A single tryptophan sits on a strand in the binding site of this target, a DUF2867 domain-containing protein from Pseudomonadota. The site also takes in helices rich in leucine and phenylalanine, along with several loop residues. The binder is a 68-residue minibinder with three helices.

Target sequence: MNAIQTGELPLESLLRRHKAQGAFTDCYFIDVPGAIGHARYVEAFYTSAVFKVERFILRWLARKPSSDRQARELAAGRRDRFAAWTVEARATDQLLMCDFMNRTRSWLMSVELPQTGGATGTRLYFGSAVVPHQVSASGEGRLNWLFRSLMGFHEAYSKVLLWAAVARLKAIPHTPGDLA

Starting binder: MSRRRKRFRLALAVLGGFLMHMGFSPEEAERVASKVRDAYEKGASEDEIIRVAIEAVKELFREARRRR

Modelled complex:
């Protein structure tokens, strides 16, 4: 498995509107072999082992249950609420979700990589936006230090989520008729 | 480092990242993390640490519901 990389948001990212409004954003990506449809990536993300831990917490501690069927419905464009997330925007290759407190965004995107030697690849993106608080950019020193410390945990969690989605893709059976 | 300490550090990082991911402020996430860390440092059993974490997270979600 390739290493997860940190990068800038693509120009076409639905998350850019939040960055333009001053939100803190991050963007992680990994290139995988084969043509991965966006719906399959969305399903893998929300049914991965790591995301299922989040779903367990949300089910029992926040009273926001979710199921794998609902994740497939979300991926297919037939559901706009999933766990503690609500769809804010969609495109053919992107999904932008808003948390139940309207403070963060979660963003998925899939991009077909240019063919080299006839091999198809896909770049899978995961990113977040955090809407800024009313505290100044420098803030008080203690609050700024606390924010930076906890954003390190957020980065680790985000990379683990993306890694788990890629692992889940390997476990999801191909549709009949998909031949090497 | 012991397996218990490694599991604790990973679980705390995941918990903090999850709370920030869900839109809780750094102050809110640190409130939960500090309660859990304090229990661990006082030698609490894994069961007690889990109970502390569950109660702290429940309280955060309860507070978020009240603000709606």
């Amino acid at each position: 498995m390739n290493a997860i990389q940190t990068g800038e948001l693509p120009l076409e990212s639905l998350l850019r509107r939040h960055k333009a409004q001053g939100a803190f954003t991050d963007c992680y990506f990994i290139d995988v072999p084969g043509a991965i449809g966006h719906a399959r990536y969305v399903e893998a993300f929300y049914t991965s082992a790591v995301f299922k831990v989040e779903r367990f917490i949300l089910r029992w501690l926040a009273r926001k249950p979710s199921s794998d069927r609902q994740a497939r419905e979300l991926a297919a464009g037939r559901r706009d609420r999933f766990a503690a997330w609500t769809v804010e925007a969609r495109a053919t290759d992107q999904l932008l979700m808003c948390d139940f407190m309207n403070r963060t965004r979660s963003w998925l995107m899939s991009v077909e990589l240019p063919q080299t030697g006839g091999a198809t690849g896909t770049r899978l993106y995961f990113g977040s936006a955090v809407v800024p608080h009313q505290v100044s950019a420098s803030g008080e020193g203690r609050l700024n230090w606390l924010f930076r410390s906890l954003m390190g945990f957020h980065e680790a969690y985000s990379k683990v989520l993306l890694w788990a989605a890629v692992a889940r893709l390997k476990a999801i059976p191909h549709t009949p008729g998909d031949l090497a | 480092m012991s397996r218990r300490r490694k599991r604790f550090r990973l679980a705390l990082a995941v918990l903090g990242g999850f709370l920030m991911h869900m839109g809780f402020s750094p102050e809110e996430a640190e409130r939960v993390a500090s309660k859990v860390r304090d229990a661990y440092e006082k030698g609490a059993s894994e069961d007690e640490i889990i109970r502390v974490a569950i109660e702290a997270v429940k309280e955060l979600f309860r507070e978020a519901r009240r603000r709606r």

Every structure and outcome here is a computed view of the interface, and none is a laboratory measurement. Each variant makes one or two swaps in the binder and is compared with the running best, initially the starting design.

## Val14→Leu

Val14, in the binder's first helix, has no steady contact with the target. The predicted outcome of Val14→Leu is a gain in binding. Leu14 rests against the target's Tyr157, probably because the longer side chain reaches a ring that valine cannot. The binder's Arg68 also gains contact with target Phe100. This variant becomes the running best.

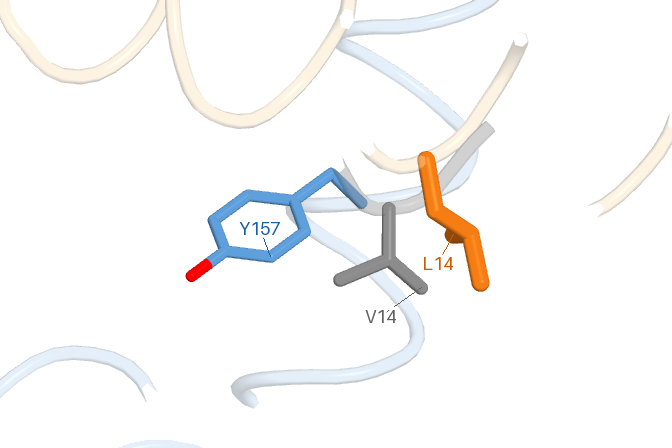
Val14→Leu beside target Tyr157, with the old side chain in gray, the new one in orange and target residues in blue. Throughout, dashed lines are the polar contacts of just the one model drawn; the text counts only contacts that most of the models share.

## Ala64→Tyr

Ala64, in the third helix, lies against the target's loop residues Phe100 and Met101. Basically, Ala64→Tyr moves predicted binding neither up nor down. Tyrosine keeps both contacts and hydrogen bonds to the Phe100 backbone, but binder Ile54 loses its packing on target Leu61, as does binder Arg68 on Phe100. Gains and losses may cancel, and Ala64 stays.

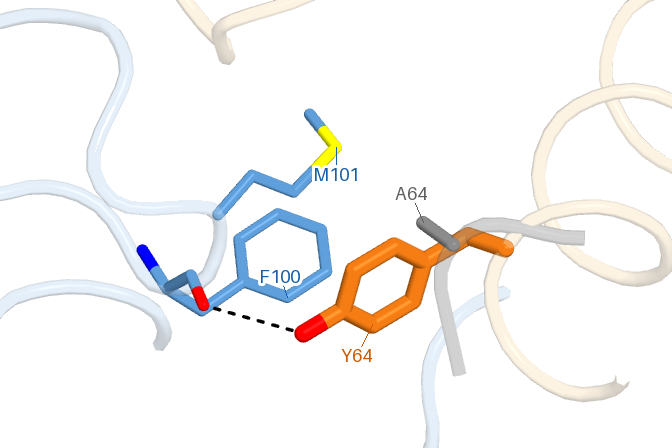
Ala64→Tyr with target Phe100 and Met101.

## Gly17→Ser + Arg68→Leu

Gly17, in the first helix, grazes the target's Phe153, His154 and Tyr157. Arg68, at the binder's tail, lies against target Phe100 and hydrogen bonds to its backbone. Against the target, this variant is predicted to perform worse than the running best. No reliable bound arrangement emerges. Serine may crowd a close approach, or losing the arginine may matter, but the two effects cannot be separated. Neither swap is kept.

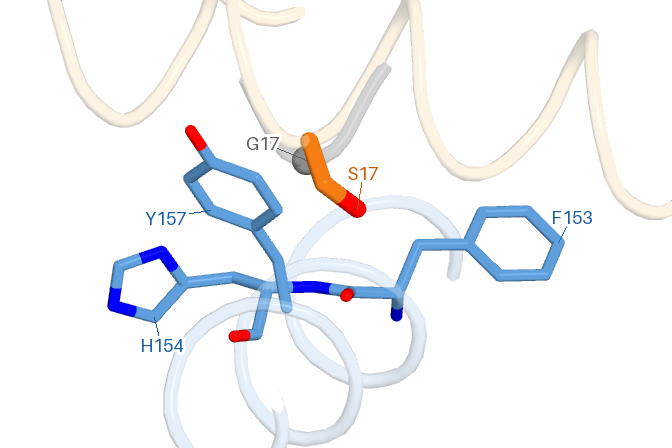
Gly17→Ser with target Phe153, His154 and Tyr157.

## Met20→Ile + Pro26→Leu

Met20, in the first helix, touches the target's Leu150, Met151 and His154, while Pro26, in the second, touches target Phe147. Within the binder, this pair of changes leaves predicted affinity about where it was. Ile20 retains only Leu150. Leu26 spreads over target Leu143, Leu146 and Phe147 and forms a backbone-to-backbone hydrogen bond with target Gln134. One position may recover what the other gives up, and the running best stands.

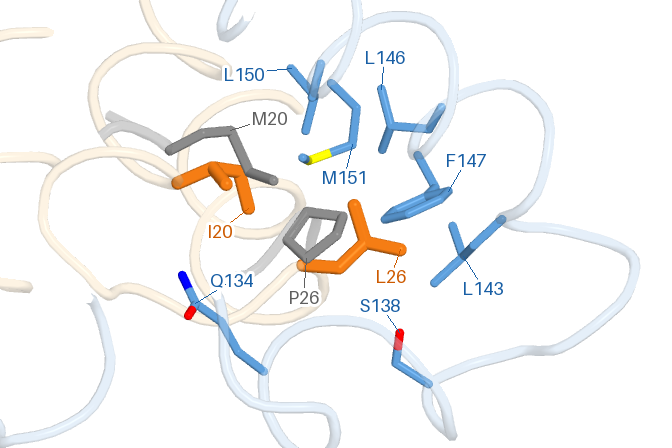
Met20→Ile + Pro26→Leu with target Gln134, Leu143, Leu146, Phe147, Leu150 and Met151.

## Ala13→Phe

Ala13, in the first helix, sits against the target's Phe153. Swapping in phenylalanine is expected to leave an about equally good binder. The new ring meets the same Phe153 and finds no other partner, which suggests that extra bulk has little to gain here. Ala13 is retained.

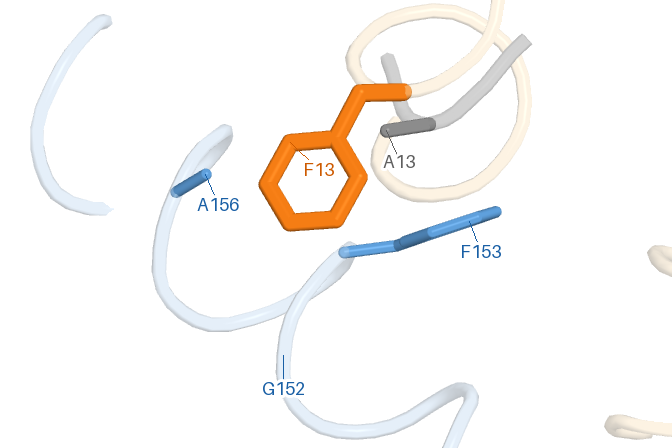
Ala13→Phe with target Gly152, Phe153 and Ala156.

## Met22→Tyr + Arg65→Leu

Met22, at the end of the first helix, contacts the target's Glu54, Leu58, Trp85 and Phe100. Arg65, in the third helix, lies against target Arg63 despite their like charges. In the prediction, the pair appears to compromise binding, and the complex has no dependable placement. A rigid tyrosine may not fit where flexible methionine does, although Leu65 could also be responsible. Both swaps are dropped.

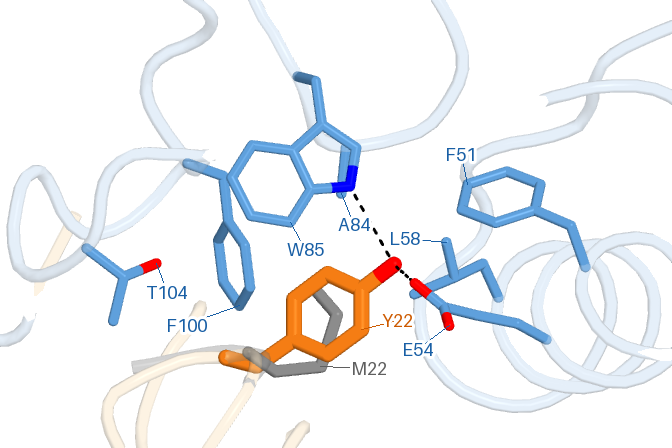
Met22→Tyr with target Glu54, Leu58, Trp85 and Phe100.

## Phe24→Ile

Phe24, in the loop between the binder's first two helices, rests on the target's Met101. The computed outcome of Phe24→Ile is a loss of binding, with no convincing docked structure. Isoleucine is also hydrophobic, so shape is a likely factor: a flat ring can lie along methionine in a way that a short, branched side chain cannot. Phe24 stays.

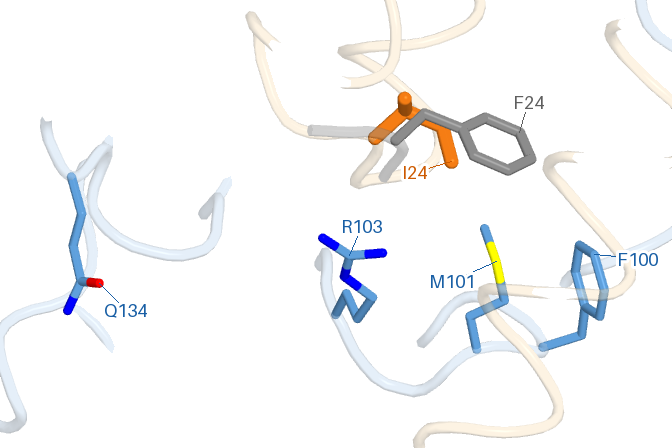
Phe24→Ile with target Phe100, Met101, Arg103 and Gln134.

## Glu30→Asn + Ile54→Ala

Glu30, in the second helix, touches the target's Leu146, and binder Ile54, in the third, touches target Leu61. Basically, these swaps push predicted binding upward. Both new residues keep the same partners, and binder Pro26 now also reaches Leu146. Removing a charge beside a leucine may help, as may a smaller side chain at position 54, but neither is tested alone. Both enter the running best.

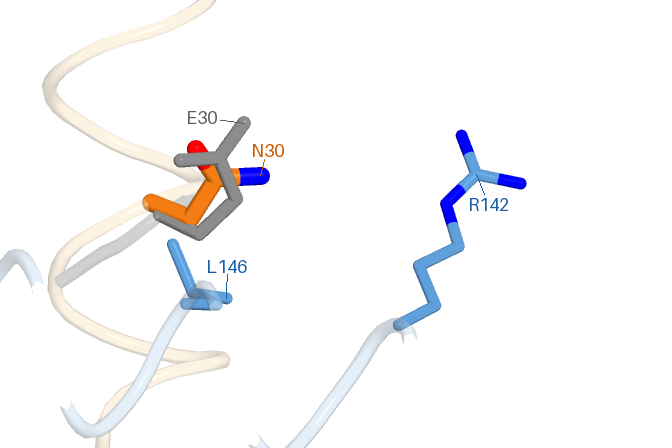
Glu30→Asn with target Arg142 and Leu146.

## Phe61→Tyr

The binder's Phe61, in the third helix, nestles among target Leu58, Ala62 and Phe100. Against the target, the Phe61→Tyr variant is modelled as worse than the running best. Tyrosine keeps these partners, and binder Met22 gains target Glu54. However, binder Met20 loses target His154, and binder His21 loses both target Trp85 and a backbone hydrogen bond to target Thr104. The hydroxyl probably suits this nonpolar spot poorly and shifts the binder. The swap is discarded.

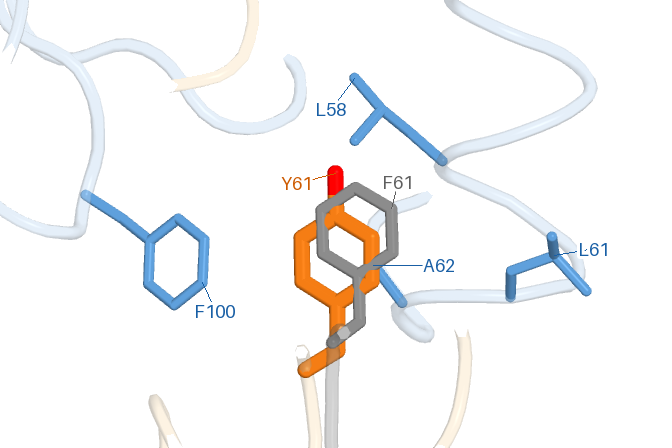
Phe61→Tyr with target Leu58, Leu61, Ala62 and Phe100.

## Phe24→Lys + Ala29→Leu

Phe24 lies on the target's Met101, and Ala29, in the second helix, on target Leu150. Within the binder, these changes sharply decrease predicted affinity, leaving no trustworthy model of the complex. Lysine removes the ring and puts a positive charge near target Arg103, while leucine may be too large for alanine's place. Either could contribute, and neither is carried forward.

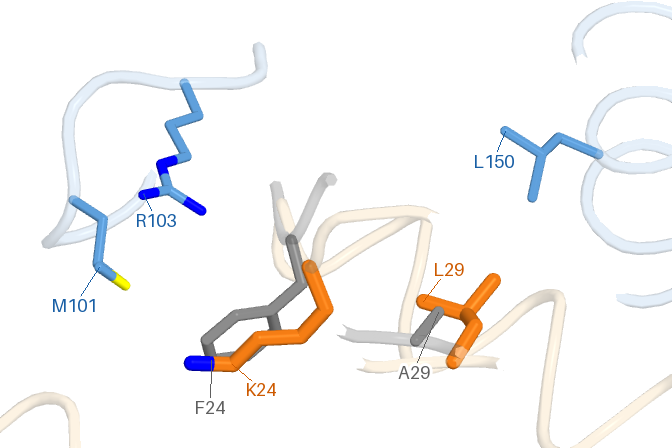
Phe24→Lys + Ala29→Leu with target Met101, Arg103 and Leu150.

## Met22→Ala + Arg68→Gln

Met22 now contacts the target's Leu58, Trp85 and Phe100, and Arg68 hydrogen bonds to the backbone of that phenylalanine. Swapping in alanine and glutamine is expected to give a stronger binder. Ala22 only brushes target Trp85, Asp99, Phe100 and Met101, and Gln68 only brushes the last two.

Elsewhere, binder Phe18 gains target Leu58 and binder His21 gains target Leu161. Binder Met20 loses target Phe147, and backbone hydrogen bonds disappear between His21 and target Thr104 and between binder Gly23 and target Arg103. Less bulk at position 22 may let the first helix settle differently, though the credit belongs to the pair. This is the new running best.

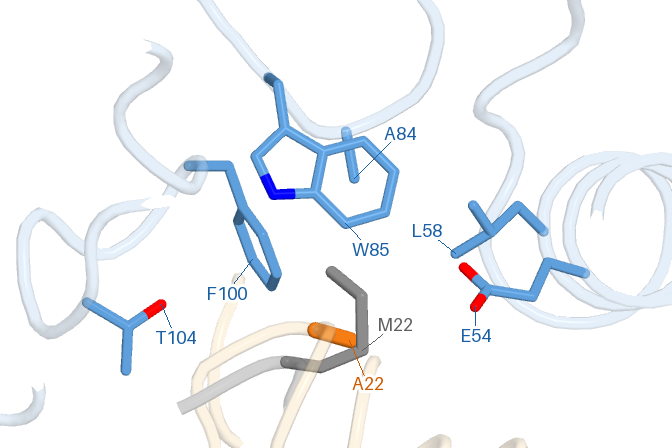
Met22→Ala with target Glu54, Leu58, Trp85 and Phe100.

## Phe61→Val + Gln68→Trp

Binder Phe61 sits among the target's Leu58, Ala62 and Phe100, while Gln68 skims target Phe100 and Met101. In the prediction, this pair appears to compromise binding severely, and no credible bound position is found. Valine probably leaves much of the ring's space empty, though a bulky tryptophan at the tail may also interfere. The running best is unchanged.

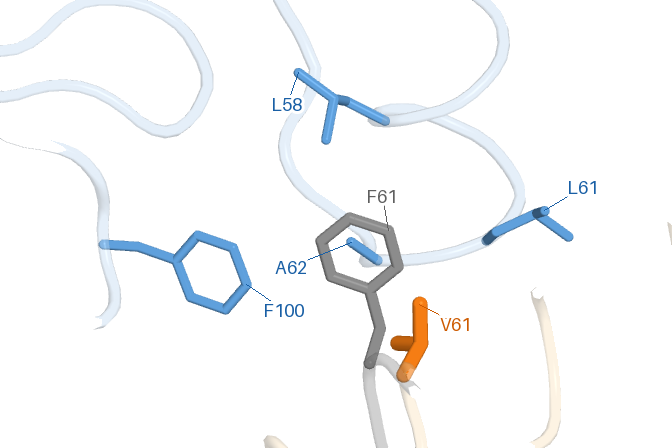
Phe61→Val with target Leu58, Leu61, Ala62 and Phe100.

## Phe24→His

Phe24 still has the target's Met101 as its partner. The predicted outcome of Phe24→His is a loss of binding. Histidine keeps the Met101 contact, but binder Ala54 parts from target Leu61. Taken with the isoleucine result, this suggests that the position needs a ring that is also hydrophobic. Phenylalanine remains.

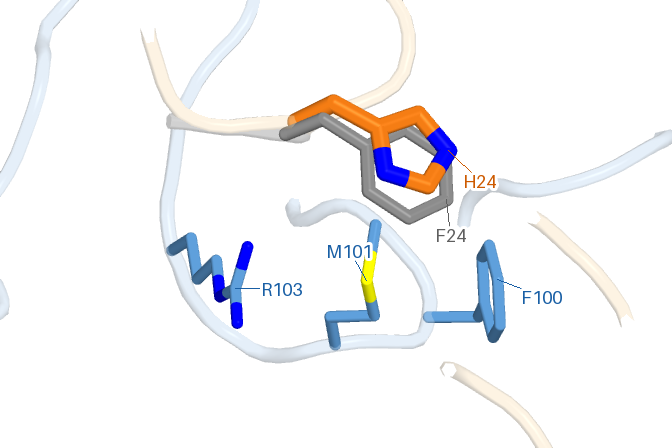
Phe24→His with target Phe100, Met101 and Arg103.

## Leu10→Ile + Ala33→Leu

Neither Leu10, in the first helix, nor Ala33, in the second, touches the target consistently. Basically, the two swaps push computed binding upward. Ile10 still has no steady partner, whereas Leu33 reaches the target's Leu150 and Phe153, and binder Ala29 gains contact with Leu150. Fuller cover of this hydrophobic patch is a plausible reason, though an indirect effect of Ile10 cannot be excluded. Both swaps join the running best.

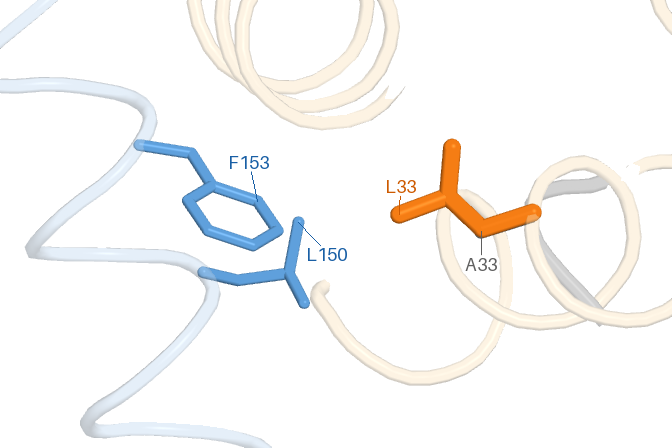
Ala33→Leu with target Leu150 and Phe153.

## Ala22→Thr

Ala22 makes only glancing contact with the target's Trp85, Asp99, Phe100 and Met101. Against the target, the Ala22→Thr variant is predicted to perform on par with the running best. Threonine packs against Trp85, and binder Glu27 now touches and hydrogen bonds to target His133. The contacts do not explain why these additions bring no benefit. Ala22 is kept.

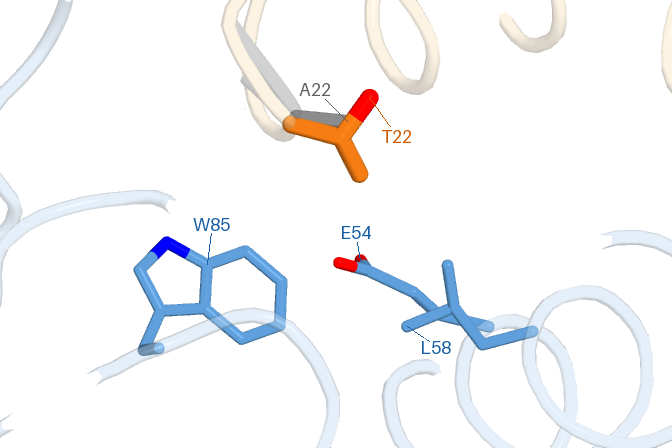
Ala22→Thr with target Glu54, Leu58 and Trp85.

## Phe24→Leu + Glu28→Pro

Phe24 rests on the target's Met101, and Glu28, in the second helix, forms a salt bridge with target Arg103. Within the binder, these changes greatly decrease predicted affinity. Leu24 still meets Met101, but Pro28 has no steady contact, and binder Ser25 now hydrogen bonds to Arg103. Binder Pro26 and Leu33 both lose target Leu150, and binder Glu27 loses target Leu143. Proline removes the charge pairing and may distort the helix, while the missing ring probably adds to the cost. Neither swap is adopted.

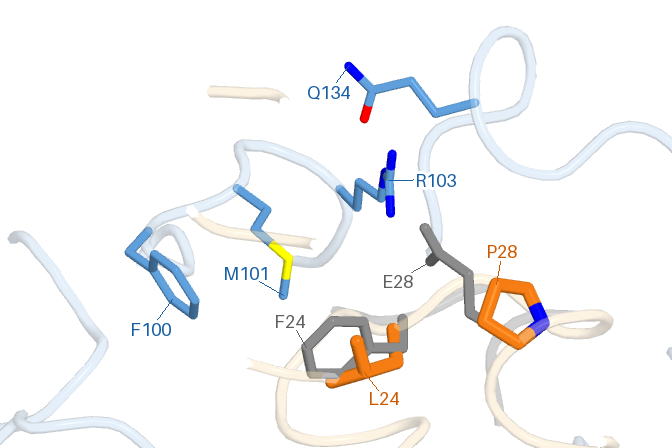
Phe24→Leu + Glu28→Pro with target Phe100, Met101, Arg103 and Gln134.

## Gly23→Lys + Phe61→Val

Gly23, in the binder's first loop, lightly touches the target's Asp99, Met101, Arg103 and Thr104. Binder Phe61 contacts target Leu58, Ala62 and Phe100. Swapping in lysine and valine is expected to leave a much weaker binder, and no reliable complex emerges. Both variants containing Val61 fare very badly, which points to the lost ring without isolating it. Lysine may also crowd a turn suited to glycine. Both swaps are set aside.

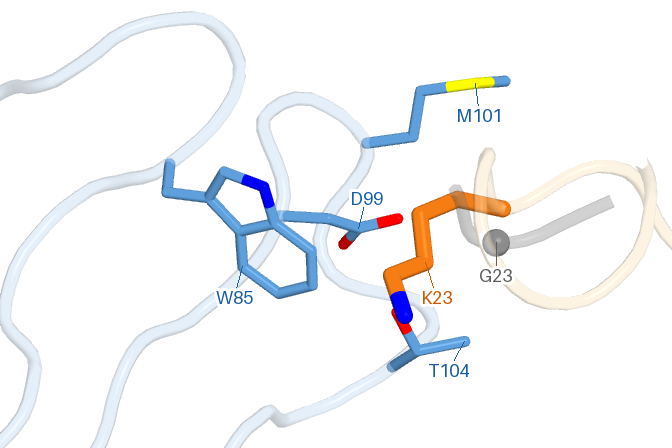
Gly23→Lys with target Trp85, Asp99, Met101 and Thr104.

## The overall best

The best design carries Leu10→Ile + Val14→Leu + Met22→Ala + Glu30→Asn + Ala33→Leu + Ile54→Ala + Arg68→Gln. Its predicted binding is far better than that of the starting design, and its interface is modelled with confidence.

Final binder: MSRRRKRFRIALALLGGFLMHAGFSPEEANRVLSKVRDAYEKGASEDEIIRVAAEAVKELFREARRRQ

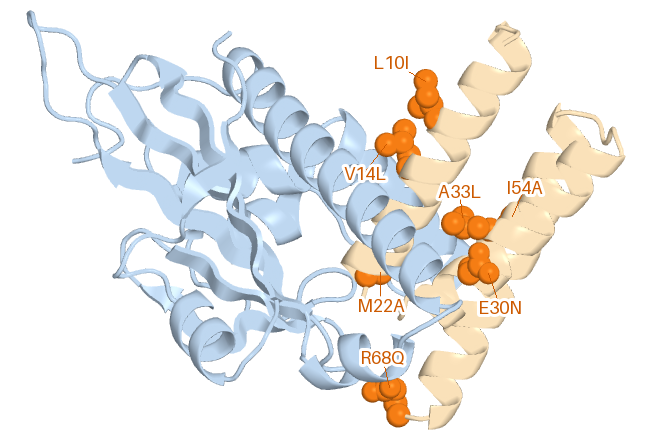
The final complex, with the target in pale blue, the binder in pale orange and side chains that differ from the start as orange spheres.

## What the target wants

The predictions favor a broad, mostly hydrophobic interface, with the clearest preferences at two binder phenylalanines. Phe24 lies on target Met101, and Phe61 sits among target Leu58, Ala62 and Phe100. Even the single swaps Phe24→Ile, Phe24→His and Phe61→Tyr lower predicted binding.

In the binder's first helix, Phe18 covers target Glu54, Ile57, Leu58 and Tyr157, and His21 hydrogen bonds to that glutamate while touching target Trp85, Tyr157 and Leu161. Neither is varied, so their importance is inferred from the model. Leucine is favored over valine at binder position 14, although its Tyr157 contact is not among those of the final interface.

The target's stretch from Leu143 to His154 is covered largely by nonpolar side chains: binder Met20, Pro26, Ala29 and Leu33 all meet target Leu150. Neutral Asn30 lies by target Leu146, and binder Glu28 supplies a negative charge opposite target Arg103. Small residues suffice at binder positions 13, 22, 54 and 64, and larger ones at 13, 22 and 64 bring no predicted gain.

Above all, the predictions argue against replacing Phe24 or Phe61. On weaker evidence from paired swaps, they also discourage adding side chains at Gly17 or Gly23, tyrosine at 22, proline at 28, leucine at 29 or 65, and large hydrophobic residues at 68.